A binder for this site must cover a helical surface rich in aliphatic, aromatic and sulfur-containing side chains while also accommodating the polar and basic groups beside them. The target is a pentacotripeptide-repeat region of a PRORP domain-containing protein from Selaginella moellendorffii. All structures and binding outcomes here come from computation, not measurement.

Target sequence: MPQHSTVAYRALLSFFAKANRMHEAQYLFHNMPEWDLVSWNTLLLAYAQDGQGLRAVRLLNELSLVEMPDEISFVSILLVCNHLGNVMDACSNFCSVTNDYGLKRIIRHYSCMVDVFGRAGYLDLAEYLIDVMPFVPEPWIKV

Starting minibinder: MSKKEEEEEIKEQILMTKEEIKILKVMLEIKESSGKSSASSRQSLRDKIKAGKERLKELEAKL

In silico complex, binder last:
């Protein structure tokens, strides 16, 4: 029963978010019987895309207290940083992906950082990251 | 693991290390231009940059 409810709630959450009905999305999220990482990331991305950066930051802080963020969580975080023009937070979060969370940096993380640096006038670094993107490492197994 | 595969792995590590050093330098520049950062937070970034540069030298020596 809860598993079926969780899937239905996630679909409805995504629907409200895409329809820009954020009040209903927030209400639904707070009334979900349980929260999973997909639900958190859905709302995070919705806030980021709707330009509600402060709410996205608060939601990320809540997520970090109860779950491990994943690569998609960090895409949402970096989109927020980009929207706000917050270079320091973008740099910190980009470094944290690997250094603090042991996650892989993915192409979307790089594209967010390119936008952050380009808008802030760090053009040489933005160009460096663009040049790196075709060589973003695949996971490898150390023997 | 072949020598060629090991060299490609080292080259990837060099690329990522250079990337991190560049980003740390931006973070340090922002903190230095701020009136509100602590000396210890700036020194922590300087230490990380130094460690990155030393790591880069070690990786390049393996090629």

The binder has 63 residues, so every higher number belongs to the target. Its first helix forms the interface, with Leu15 on target Val132, Glu19 near Tyr110 and Arg105, Ile23 on Phe94, and Met27 and Ile30 on Met88. Each round changes the template, the best design so far, and is compared with it.

Round 1, L15G/V26N/M27T, is predicted to impair binding severely. The original side chains cover target Val132, Tyr122 and the Met88/Cys91/Ser92 patch, respectively. No reliable pose emerges for the variant, but losing so much nonpolar surface is a plausible cause.

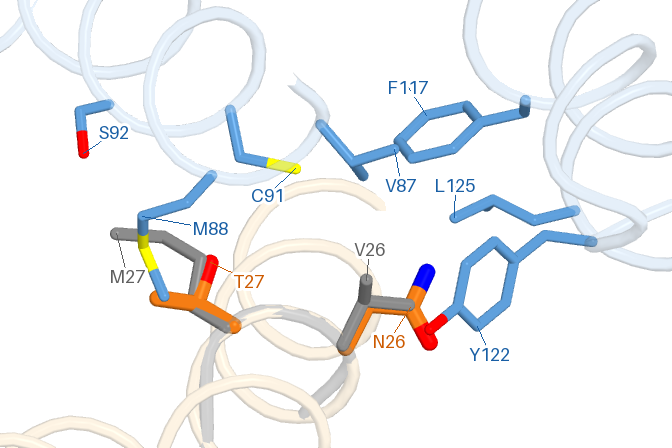
M27T and V26N overlaid on the earlier pose near target Met88, Cys91 and Tyr122, with old side chains gray, new ones orange and target residues blue. Each close-up shows one of several predicted models, with close polar atoms joined by dashes; the discussion ignores those that don't recur across predictions.

With E9L/E29F, round 2 is expected to give a much weaker binder. Glu9 has no persistent target contact and Glu29 only grazes Tyr122. The variant cannot be placed confidently, and these sparse contacts do not explain the loss.

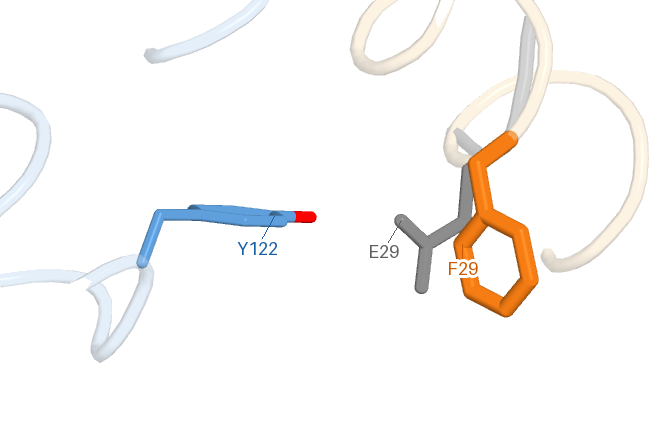
E29F overlaid on the earlier pose beside target Tyr122.

Round 3 introduces M16R/E20R and is predicted to impair binding. Arg16 adds hydrogen bonds to target Tyr110 and the Val132 backbone, but Arg20 gives up the one to Asn99, and Leu15 loses its backbone bond to Tyr128. Added positive charge may also sit poorly near target Arg105.

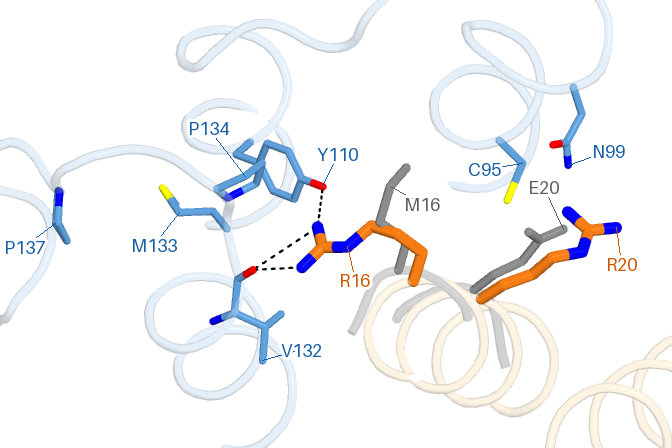
M16R and E20R with target Asn99, Tyr110 and Val132.

In round 4, E9I/E19I/E20D is predicted to improve binding. Glu19 lay against target Phe94, Tyr110, Tyr128 and Leu129, with a hydrogen bond to Tyr110 and a salt bridge to Arg105. Ile19 keeps only the Tyr110 packing, while Asp20 takes over the salt bridge in place of Glu20's bond to Asn99. Ile9 has no steady contact, and Leu15 again loses its backbone bond. Moving the carboxylate out of nonpolar surroundings may outweigh these losses, although no change is isolated. This variant becomes the template.

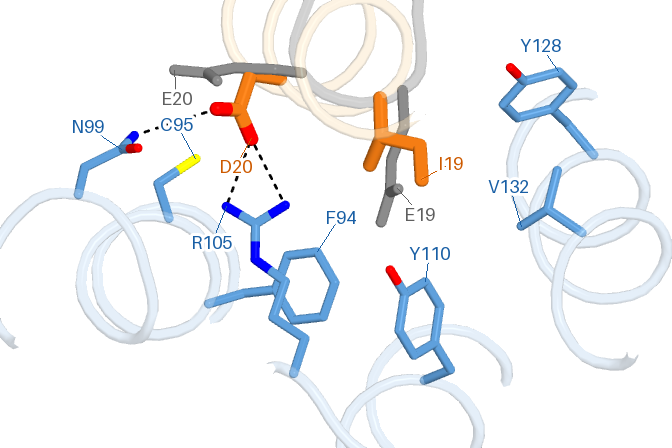
E19I and E20D with target Phe94, Arg105 and Tyr110.

Round 5, L15Y/K18H/M27T, is expected to produce a far weaker binder. In the template, Leu15 rests on target Val132, Lys18 brushes Tyr128, and Met27 spans Met88, Cys91 and Ser92. Threonine may be too short for that patch, but without a dependable pose the cause is uncertain.

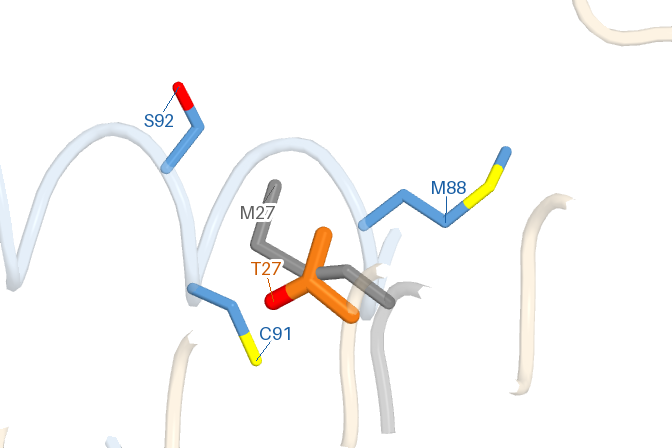
M27T with target Met88, Cys91 and Ser92.

For E7K/D20Q/K25E in round 6, binding is predicted to be greatly impaired. No convincing complex is obtained. Of the replaced residues, only Asp20 steadily contacts the target, so suspicion falls on neutral glutamine, which cannot form the Arg105 salt bridge.

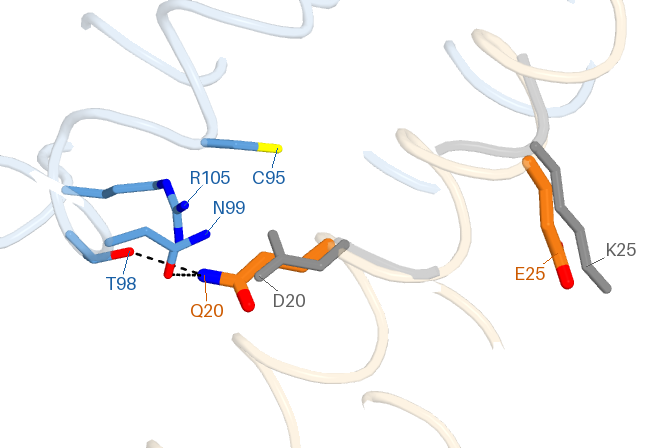
D20Q and K25E, with target Asn99 and Arg105.

Round 7 makes M16N/I19T and is expected to yield a stronger binder. Ile19 packed on target Tyr110, whereas Thr19 lies against Tyr128 and hydrogen-bonds to it. Asn16, like Met16, touches the target only lightly. Elsewhere, binder Glu12 gains a salt bridge to Lys104, Val26 reaches Leu125, and Ile30 reaches Tyr122, suggesting that the whole helix seats better. Both changes enter the template.

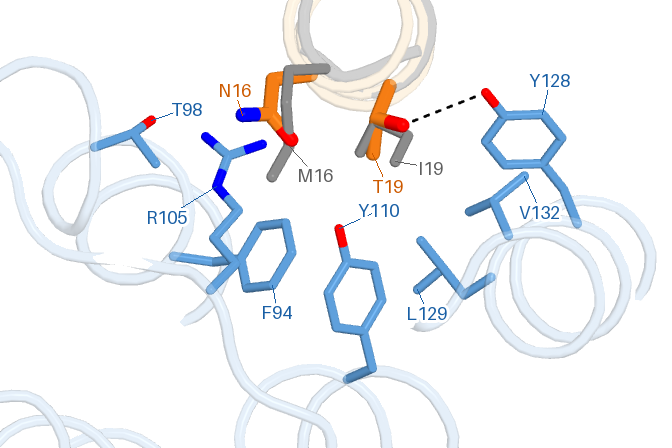
I19T and M16N with target Arg105, Tyr110 and Tyr128.

Round 8 restores two starting residues through T19E/D20E, which is predicted to impair binding sharply. Glu19 trades Tyr128 for contacts with target Arg105, Tyr110 and Val132. Glu20 keeps the Asn99 hydrogen bond but lacks the Cys95 packing and Arg105 salt bridge that Asp20 makes in this template. The salt bridge appears better supplied from position 20, perhaps because a carboxylate at 19 must shed water among aromatic rings.

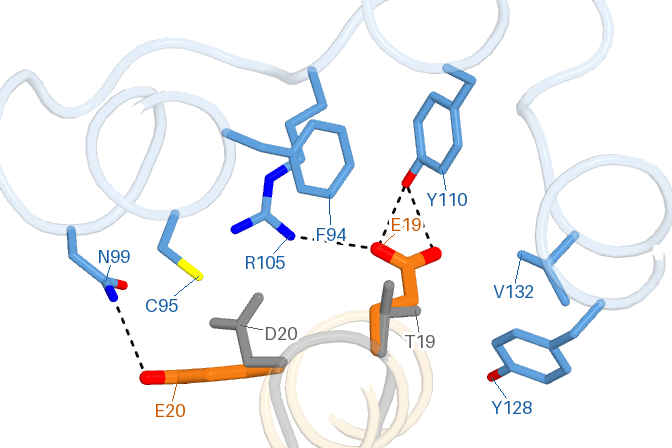
T19E and D20E with target Asn99, Arg105, Tyr110 and Tyr128.

A much weaker binder is expected from M27F/K31E in round 9. Phe27 extends Met27's contacts to target Val87, Phe117 and Tyr122, while Glu31 leaves Met88. Meanwhile, Thr19 loses its hydrogen bond, Ile23 loses Cys95 and Val26 loses Tyr122. The rigid ring may gain its contacts by displacing the rest of the helix.

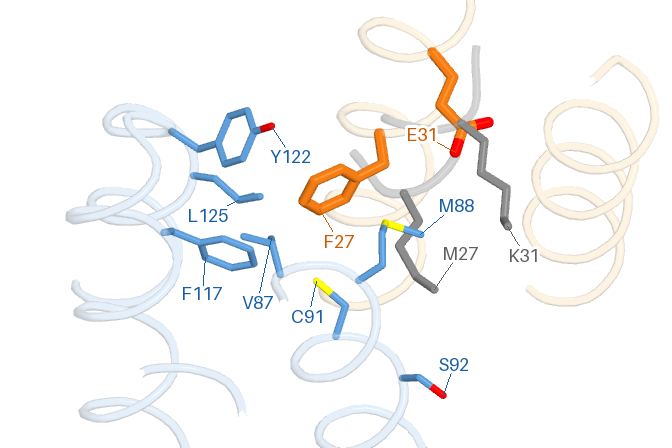
M27F and K31E with target Met88, Phe117 and Tyr122.

Round 10, D20H/K22L/E29N, is predicted to impair binding markedly. His20 retains target Cys95 and Asn99 but not the Arg105 salt bridge, and Leu22 packs where Lys22 did. Asn29 and Ile30 both lose touch with Tyr122. The missing charge pair is a likely contributor.

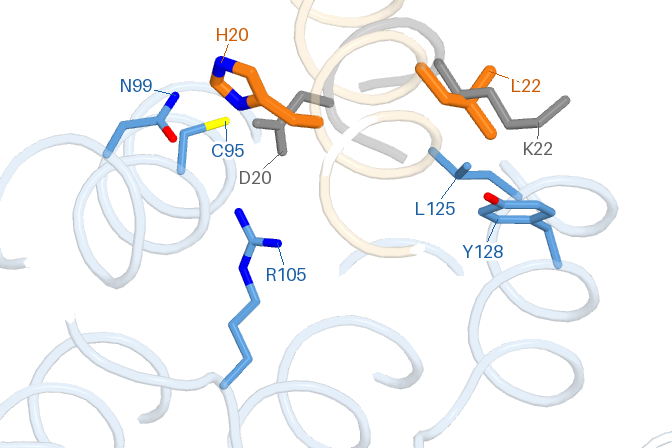
D20H and K22L with target Arg105, Leu125 and Tyr128.

In round 11, K18E/I23A/E29D is predicted to leave binding about the same, so the template stays. Ile23 touches target Cys91, Phe94, Cys95 and Phe117, but Ala23 reaches only Cys91. The Thr19 hydrogen bond and some packing by Val26 and Ile30 also disappear. New hydrogen bonds may compensate: Glu18 to Tyr128, Asp29 to Tyr122, and a backbone bond between Asn16 and Arg105.

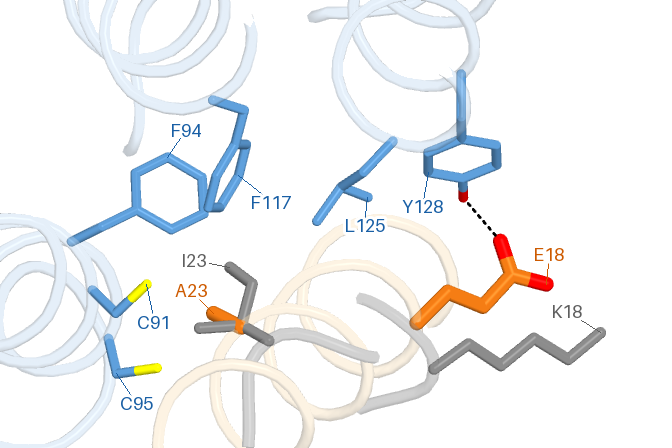
I23A and K18E with target Cys91, Phe94 and Tyr128.

N16T/K31I, in round 12, is expected to bind much like the template and is not retained. Thr16 remains at the fringe near target Thr98 and Arg105. Ile31 covers Met88 as Lys31 did, suggesting that this contact uses lysine's hydrocarbon stem.

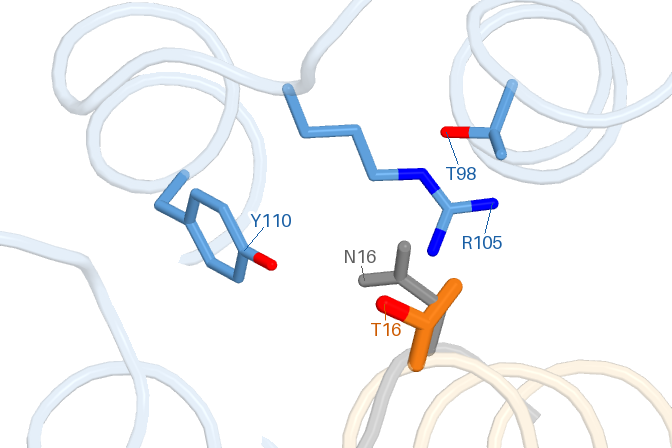
N16T with target Thr98, Arg105 and Tyr110.

Round 13 tests L15F/K22P/M27R, which is predicted to impair binding. Phe15 adds target Tyr110 and Val136 to the Val132 contact, and Arg27 still lies on Met88 and Cys91. However, Pro22 and Thr19 both lose Tyr128, and Val26 loses Leu125. Proline lacks a backbone amide hydrogen and may distort the helix here.

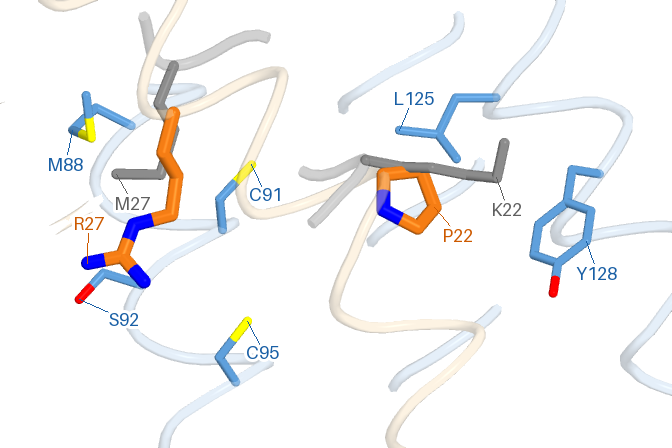
M27R and K22P with target Met88, Leu125 and Tyr128.

Round 14, L15Y/K22Q/K31R, is also expected to give a weaker binder. Tyr15 meets target Phe135 instead of Val132, and Gln22 barely reaches Leu125, where Lys22 covered both it and Tyr128. Arg31 keeps Met88, so the first two changes are the likelier causes.

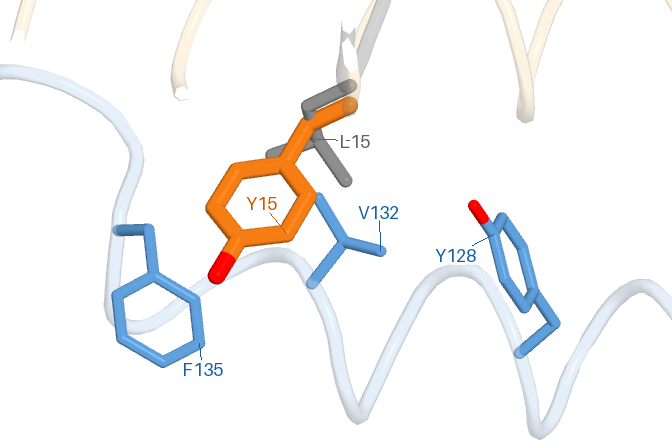
L15Y with target Tyr128, Val132 and Phe135.

The I23V/V26M/M27E variant of round 15 is predicted to impair binding heavily. Val23 loses target Phe117, Met26 keeps Val26's partners, and Glu27 exchanges Met88 packing for a hydrogen bond to Ser92. Since even alanine at 23 was tolerated alongside other changes, a carboxylate on this largely nonpolar patch is the stronger suspect.

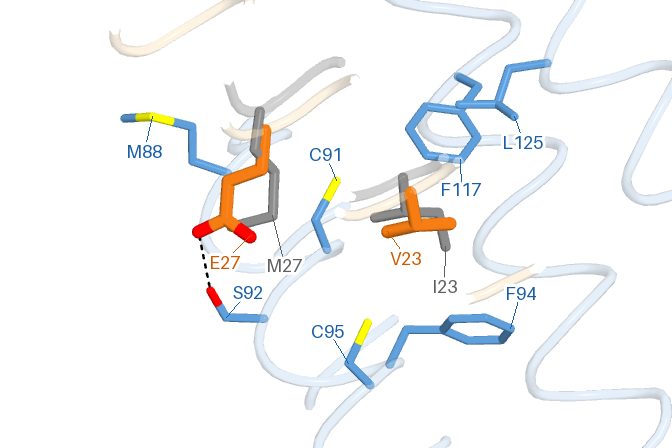
I23V and M27E with target Met88, Ser92 and Phe117.

In round 16, E12D/V26E is expected to make a far weaker binder. The shorter Asp12 loses the salt bridge to target Lys104, and Glu26 keeps Leu125 but leaves Tyr122. Thr19's hydrogen bond and Ile30's contact with Val87 also go. Either the lost ion pair or the charge beside Leu125 could be responsible.

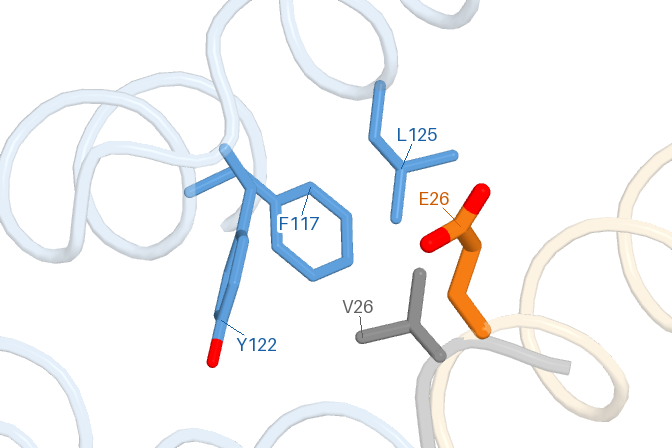
V26E with target Phe117, Tyr122 and Leu125.

Round 17 combines E12D/K22L, with no appreciable change in predicted binding, and the template is kept. The Lys104 salt bridge is again absent, while Leu22 preserves packing on target Leu125 and Tyr128. Unless the two changes offset each other, this implicates V26E in round 16 and argues against K22L as the cause in round 10.

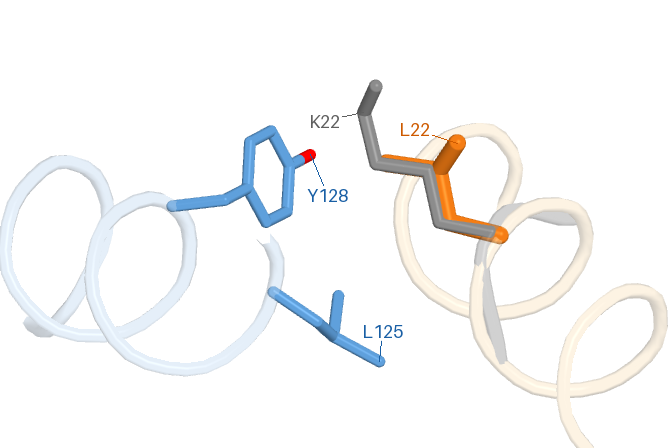
K22L with target Leu125 and Tyr128.

With K18Y/T19M/M27F, round 18 is predicted to impair binding drastically. The changes remove Thr19's hydroxyl and add bulk beside target Tyr128 and over Met88 and Cys91. Crowding is conceivable, but there is no trustworthy pose to show it.

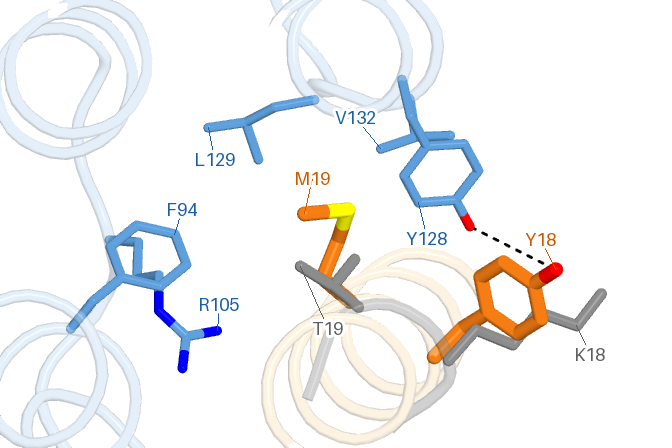
T19M and K18Y with target Phe94, Tyr128 and Leu129.

The best design is the round 7 template, which carries E9I/M16N/E19T/E20D relative to the start. It has a confidently modelled interface and is expected to be a much stronger binder than the starting design.

Final sequence: MSKKEEEEIIKEQILNTKTDIKILKVMLEIKESSGKSSASSRQSLRDKIKAGKERLKELEAKL

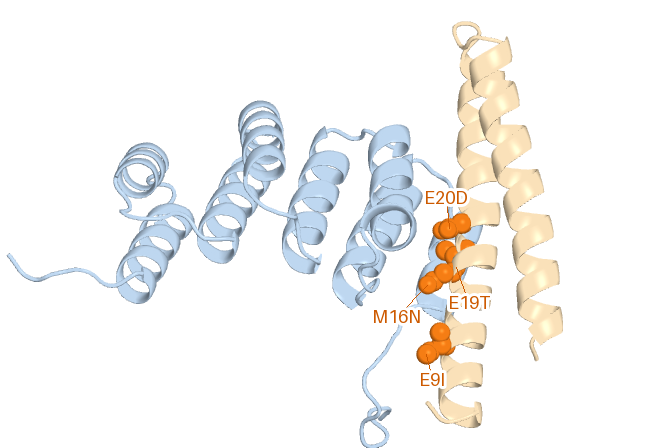
The final complex, with the target pale blue, the binder pale orange and side chains differing from the start as orange spheres.

The predictions favor a helix with a nonpolar stripe and a closely fitted polar pair. That pair is a compact, uncharged residue at binder position 19, preferably threonine against target Tyr128, and aspartate at 20 to engage Arg105, Asn99 and Cys95. Along the stripe, they favor leucine at 15 on Val132, lysine or leucine at 22 on Leu125 and Tyr128, valine at 26 on Tyr122 and Leu125, and flexible methionine at 27 on Met88 and Cys91. Ile23 covers Phe94 and its neighbors, though it may shrink if other contacts compensate. Ile30, never varied, and the hydrocarbon of residue 31 complete the cover of Met88, while the Glu12 salt bridge to Lys104 appears dispensable.

Although changes mostly came in groups, the predictions argue against restoring glutamates at 19 and 20, removing the negative charge at 20, placing proline at 22, or introducing polar or charged groups at 26 and 27. Aromatic rings at 15 and 27 also appear only in variants expected to be weaker binders, even when they touch more of the target.